Student: A phenylalanine on one of the target's helices sits amid four aromatic side chains of the binder. What are these two proteins?

Tutor: The target is a bacterial GGDEF domain-containing protein, possibly just one domain of it, and its partner is a 79-residue minibinder. Every structure and change in binding here is a model's prediction, with nothing measured.

Student: So the target reads: MNIDDISRCSSLLQRIEDVNAERARAFSRLTVIFSTPDRLSGKNIVLLNSDAIHKVFEEFMAANSELLALVEEYNEIASRVGMDEFNVILRG

And the starting binder reads: SELEKLRKLKDLLKELIDEAGNESFKEYLDYADKYFDEVEKTGSRRAILNFLEFANFIMMLYTKIQGGVSREEILKRLQ

This is the structural model for those sequences.
Amino acid sequence: MNIDDISRCSSLLQRIEDVNAERARAFSRLTVIFSTPDRLSGKNIVLLNSDAIHKVFEEFMAANSELLALVEEYNEIASRVGMDEFNVILRG
Amino acid sequence: SELEKLRKLKDLLKELIDEAGNESFKEYLDYADKYFDEVEKTGSRRAILNFLEFANFIMMLYTKIQGGVSREEILKRLQ
Repeated sequence: MNIDDISRCSSLLQRIEDVNAERARAFSRLTVIFSTPDRLSGKNIVLLNSDAIHKVFEEFMAANSELLALVEEYNEIASRVGMDEFNVILRG
Repeated sequence: SELEKLRKLKDLLKELIDEAGNESFKEYLDYADKYFDEVEKTGSRRAILNFLEFANFIMMLYTKIQGGVSREEILKRLQ
């Protein structure tokens, strides 16, 4: 087993965890934005905040794209050394 | 073909963006083209997954704006 492959896998796993945490936080923020009622509450008018949506969309898509790239690289190395690969599943 | 199914999805997403009626969201039309173009150019699973996550975002946005429209109702328009 190549020492460089072992070291790269460890780095990739750490980065994957960090990026997935970023992705999950961005998705949670989108979920909150989309679940907030557009209604009058007392003297408050609640409107959809397009600037916030754009910002969180950018963060989510960037993190999602980076996560997929990292998983692809990890799986290439894991395949070479006979380690378990990440299974990327599409939600229905 | 799978590529043509994804192209129909891109066209649907652009219809949804237009129907949302909010000028602030019109720039997602460009994103729809960019994500699909990467699928067409590379054919990679990574590009397809990125495009599908974008599609999910647009359907969430549309459902929030239009109200009373389900994801299943939207996807029926692909037929």

The first trial puts glycine in place of Ser24, a binder loop residue that hydrogen-bonds to the target's Ser50 and, through its backbone, His54. What happens?

Tutor: Predicted affinity is about the same, so the start remains the running best. Glycine only grazes Ser50, which suggests those hydrogen bonds contribute little.

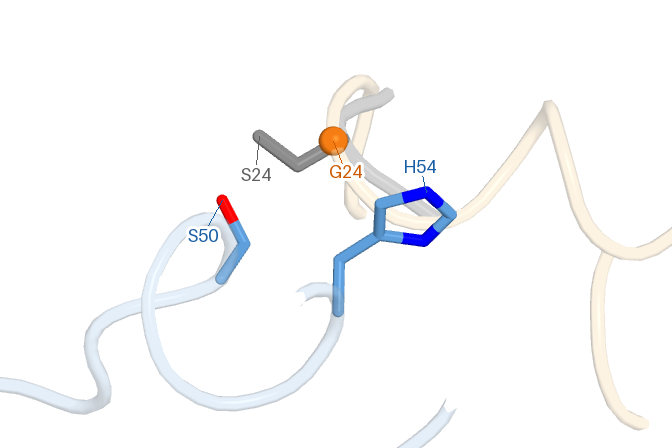
Glycine in place of Ser24 near the target's Ser50 and His54, with old side chains gray, new ones orange and target residues blue. In every panel, a dashed line is a polar contact in that particular model; the text counts only contacts that most of the models share.

Student: Next, the binder's third helix gets isoleucine in place of Leu52 and arginine in place of Glu53. Leu52 rests on the target's Leu90, while Glu53 forms salt bridges with Arg23 and Arg91 and lies against Phe60, Met61 and Asn64.

Tutor: Computed binding goes down sharply, and no reliable pose emerges. A positive charge facing two target arginines is the likely problem, though isoleucine may share the blame.

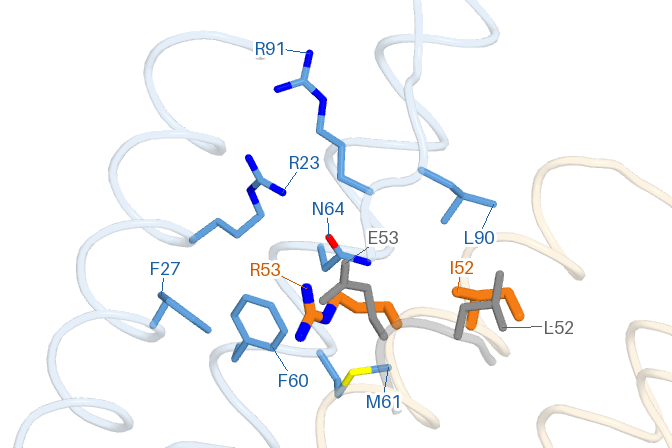
Isoleucine in place of Leu52 and arginine in place of Glu53, with the target's Arg23, Leu90 and Arg91.

Student: What about leucine in place of Tyr28, in the binder's second helix? The tyrosine hydrogen-bonds to the target's His54 and presses against both it and Phe57, that central phenylalanine.

Tutor: Predicted affinity is far lower, with the binder's placement uncertain. Leucine is shorter and has neither ring nor hydroxyl, so it probably cannot cover the same surface.

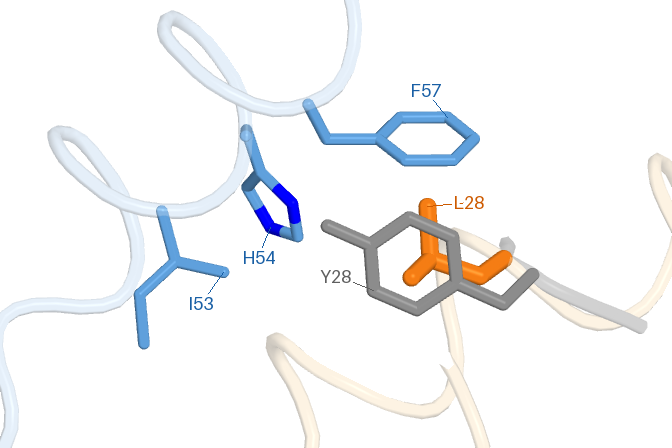
Leucine in place of Tyr28, laid onto the earlier pose beside the target's Ile53, His54 and Phe57.

Student: Now the binder takes tyrosine in place of Phe25 and phenylalanine in place of Leu49. Phe25 touches the target's Ser50, Ile53 and His54; Leu49 touches Leu68 and Leu90.

Tutor: Computed binding hardly moves, and neither is kept. Tyr25 holds on to Ser50 alone, while Phe49 adds the target's Val88 to the two leucines. Either both substitutions are harmless or their effects cancel.

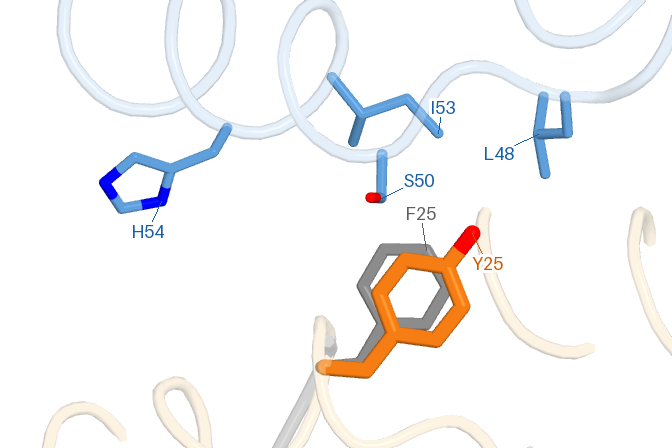
Tyrosine in place of Phe25, with the target's Leu48, Ser50, Ile53 and His54.

Student: And threonine in place of Ser24, with tryptophan in place of Lys64? The serine has its bonds to the target's Ser50 and His54. The lysine, in the third helix, lies along Phe34 and Leu48, hydrogen-bonds to Thr36's backbone and pairs with Asp38.

Tutor: Predicted affinity is much lower, and there is no trustworthy pose. I suspect tryptophan, which is bulky and lacks lysine's flexible, charged tip, but the two substitutions aren't separated.

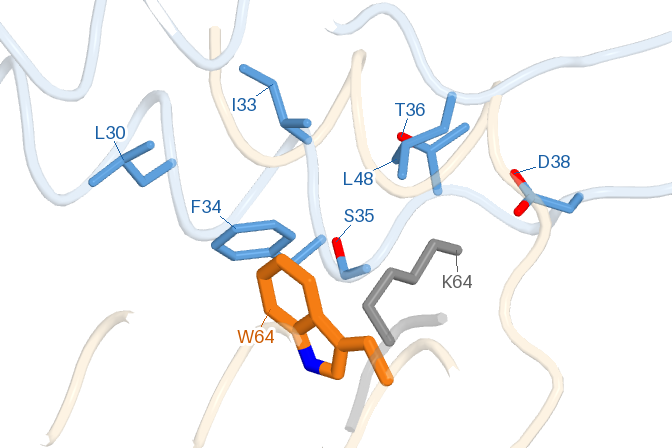
Tryptophan in place of Lys64, laid onto the earlier pose near the target's Phe34, Thr36, Asp38 and Leu48.

Student: Take phenylalanine in place of Glu53, the binder residue that bridges the target's Arg23 and Arg91 beside Phe60 and Met61.

Tutor: Down goes computed binding, a long way, leaving no dependable pose. Despite the oily neighbours, this spot seems to need a negative charge, which neither phenylalanine nor arginine supplies.

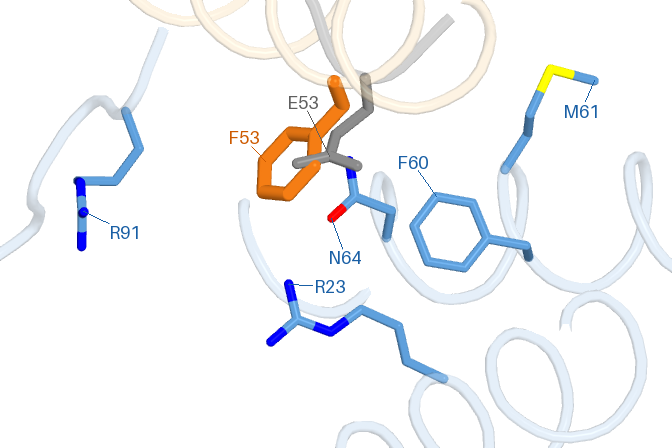
Phenylalanine in place of Glu53, with the target's Arg23, Phe60, Met61, Asn64 and Arg91.

Student: How about isoleucine in place of Arg46 and tryptophan in place of Leu49? The binder's arginine lies on the target's Leu68 and Ala69 and forms a salt bridge with Glu72; its leucine meets Leu68 and Leu90.

Tutor: Predicted affinity is lower. Ile46 touches the same three residues but cannot form the salt bridge. Trp49 additionally reaches the target's Val88, while the binder's Arg45 loses its hydrogen bond to that residue's backbone. Lost charge, added bulk or both could be responsible.

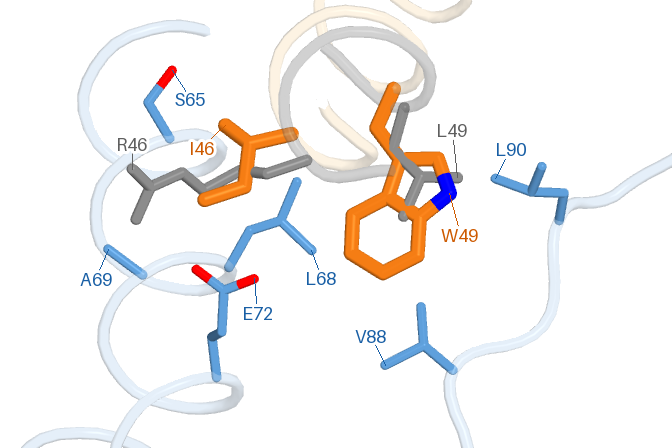
Isoleucine in place of Arg46 and tryptophan in place of Leu49, with the target's Leu68, Glu72, Val88 and Leu90.

Student: Then comes tyrosine in place of Lys10, in the binder's first helix. That lysine has no consistent contact with the target.

Tutor: Computed binding goes up, making this the running best. Tyr10 doesn't settle against the target either, but contacts shift around the target's His54. The binder's Glu27 and Tyr31 now lean on it, Glu27 with a hydrogen bond, while Ser24, Phe25 and Tyr28 let go. An effect through the binder's own fold is possible; the contacts don't explain the gain.

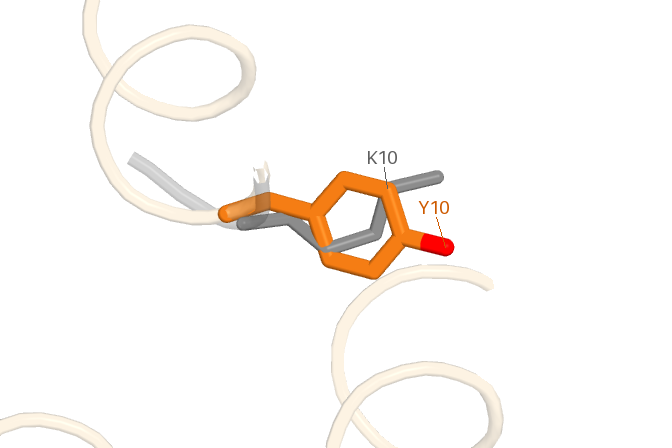
Tyrosine in place of Lys10, with no target residue close enough to be drawn.

Student: With Tyr10 carried forward, what does tryptophan in place of Tyr28 do? That tyrosine now rests on just the target's Phe57.

Tutor: It sends computed binding down steeply. Trp28 touches more, meeting the target's Ile53, His54 and Phe57 and hydrogen-bonding to His54. Yet the binder's Asn50 and Glu53 both lose the target's Asn64, so the larger ring may disturb how the third helix sits.

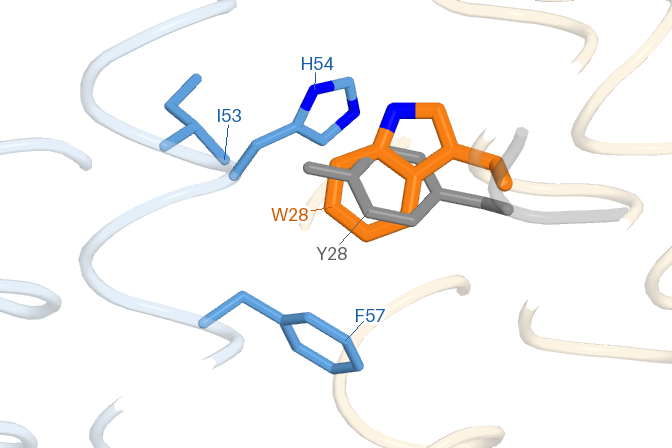
Tryptophan in place of Tyr28, with the target's Ile53, His54 and Phe57.

Student: Consider leucine in place of Phe25 and methionine in place of Phe57, both on the binder. The first touches the target's Ser50; the second nestles among the target's Leu30, Phe34, Ile53 and Phe57.

Tutor: The pair gives far lower predicted affinity and no well-defined pose. A flexible methionine plausibly fills that hydrophobic patch less well than a rigid ring, though losing the ring at position 25 may matter too.

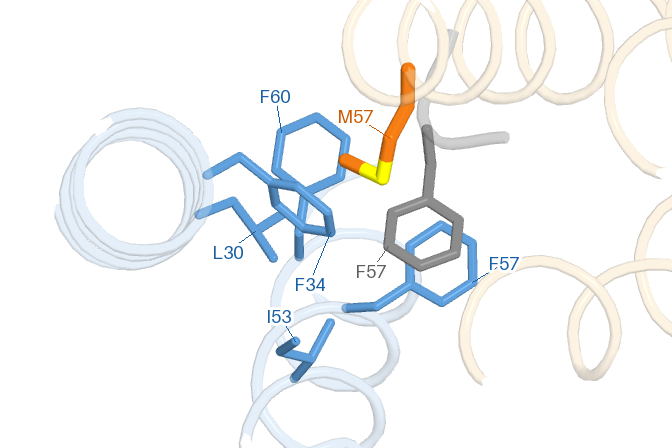
Methionine in place of the binder's Phe57, with the target's Leu30, Phe34, Ile53, Phe57 and Phe60.

Student: Next is phenylalanine in place of Tyr28 and glutamate in place of Met60. The binder's tyrosine sits on the target's Phe57, and its methionine now touches Phe27 and Phe34.

Tutor: Computed binding goes down heavily, and the pose is uncertain. A charge against two aromatic rings is probably costly, so we can't tell whether removing Tyr28's hydroxyl matters by itself.

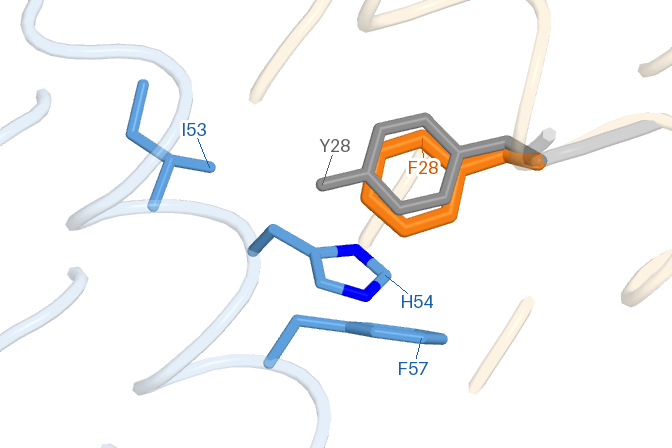
Phenylalanine in place of Tyr28, laid onto the earlier pose with the target's Ile53, His54 and Phe57.

Student: What of histidine in place of Glu27 and proline in place of Tyr31, in the second helix? Both old residues touch the target's His54, Glu27 with a hydrogen bond. Tyr31 also covers Phe57 and hydrogen-bonds to Glu58.

Tutor: Predicted affinity ends up much lower, without a credible pose. Proline is the likelier cause, since it removes a ring and interrupts the helix's backbone hydrogen bonds, but this pair alone can't settle that.

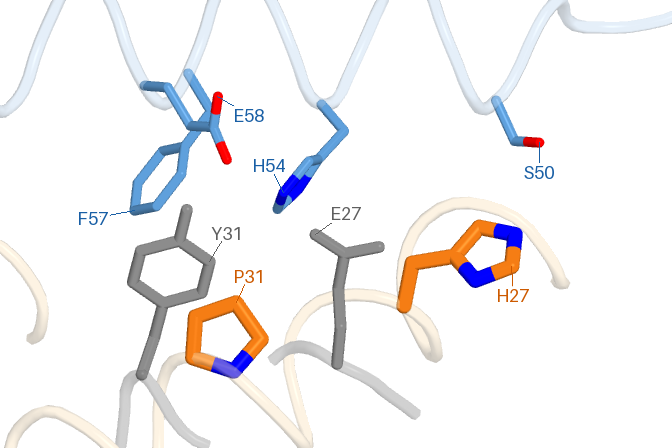
Histidine in place of Glu27 and proline in place of Tyr31, with the target's His54, Phe57 and Glu58.

Student: And asparagine in place of Ser24, which now just hydrogen-bonds to the target's Ser50?

Tutor: Computed binding is essentially unchanged, and serine stays. Asparagine keeps the bond and nestles against Ser50, while the binder's Lys64 loses its salt bridge to the target's Asp38. As with glycine, the loop position appears forgiving.

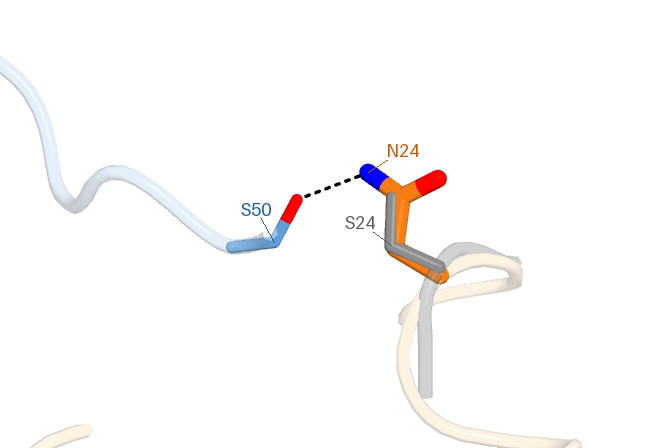
Asparagine in place of Ser24, beside the target's Ser50.

Student: Suppose the only substitution is proline in place of Tyr31, the binder residue spanning the target's His54, Phe57 and Glu58.

Tutor: Predicted affinity is far lower, and no convincing pose appears. Proline alone is therefore enough to account for the earlier drop with histidine. Whether the lost contacts or a distorted helix matters more remains open.

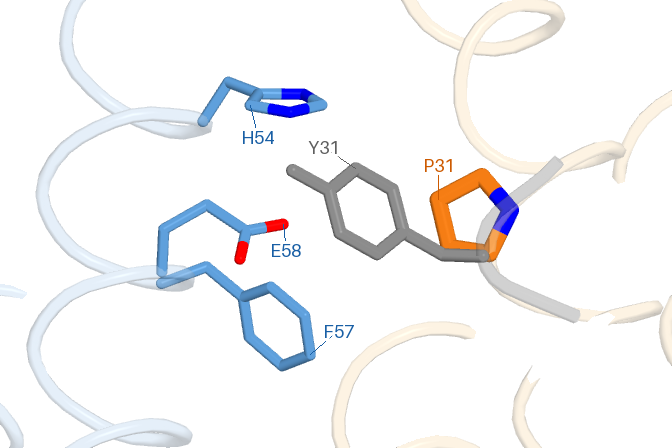
Proline in place of Tyr31, with the target's His54, Phe57 and Glu58.

Student: How does arginine in place of Tyr28 fare, where the binder's ring meets the target's Phe57?

Tutor: Computed binding goes down by a large margin. Arginine forms a salt bridge with the target's Asp51 and hydrogen-bonds to His54 and Ser50's backbone, but it leaves Phe57. With leucine and tryptophan also faring poorly, the position seems to need a ring of tyrosine's size and shape.

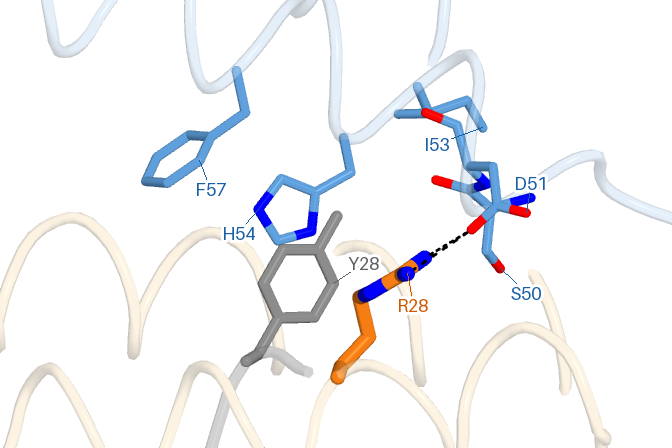
Arginine in place of Tyr28, with the target's Ser50, Asp51, His54 and Phe57.

Student: Now take proline in place of Glu27 and tyrosine in place of Leu61. The binder's glutamate leans on and hydrogen-bonds to the target's His54; its leucine, in the third helix, touches Phe34.

Tutor: Predicted affinity is higher, and this becomes the running best. Tyr61 keeps the target's Phe34 and reaches Ile53. Pro27 makes no lasting contact, but the binder's Tyr28 regains its bond to His54, while Phe25 leaves Ser50. Tyrosine may cover the hydrophobic patch better, and proline suits a helix's first turn better than its middle. Neither can be credited alone.

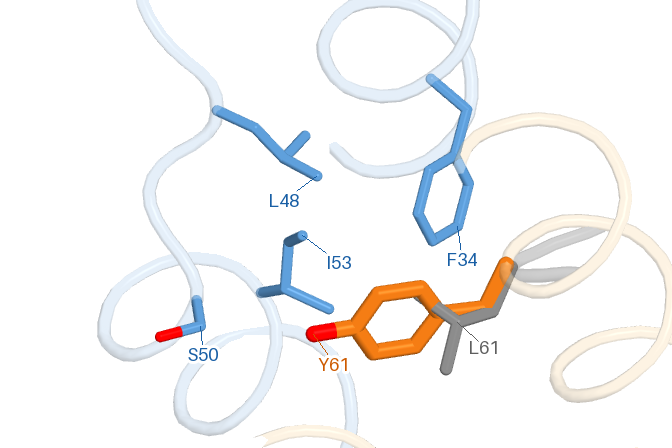
Tyrosine in place of Leu61, with the target's Phe34, Leu48, Ser50 and Ile53.

Student: Which design is best overall?

Tutor: That one, carrying Tyr10, Pro27 and Tyr61. Its predicted affinity is far higher than the start's, and its interface is modelled with confidence. It reads: SELEKLRKLYDLLKELIDEAGNESFKPYLDYADKYFDEVEKTGSRRAILNFLEFANFIMMYYTKIQGGVSREEILKRLQ

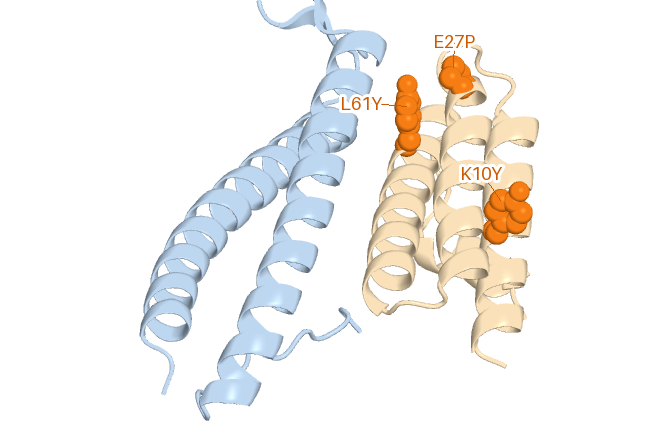
The final complex, with the target pale blue, the binder pale orange and side chains that differ from the start as orange spheres.

Student: So what does this target want from a binder?

Tutor: The predictions favor tyrosines at binder positions 28 and 31, over the target's His54 and Phe57, and glutamate at 53, facing Arg23 and Arg91. On the hydrophobic surface around the target's Phe34, they favor the binder's Phe57, Met60 and Tyr61, with Lys64 alongside. Toward the target's Leu68 and Glu72, they favor Arg46 and a moderately sized hydrophobic residue at 49. Those last two groups rest on paired substitutions, so are less certain. Tyr10 helps for unclear reasons, Pro27 fits near its helix's start, and position 24 tolerates glycine or asparagine.

They disfavor losing the acid at 53, proline at 31, and leucine, tryptophan or arginine at 28, even where that adds contacts. A charge at 60 and tryptophan at 64 are probably best avoided too.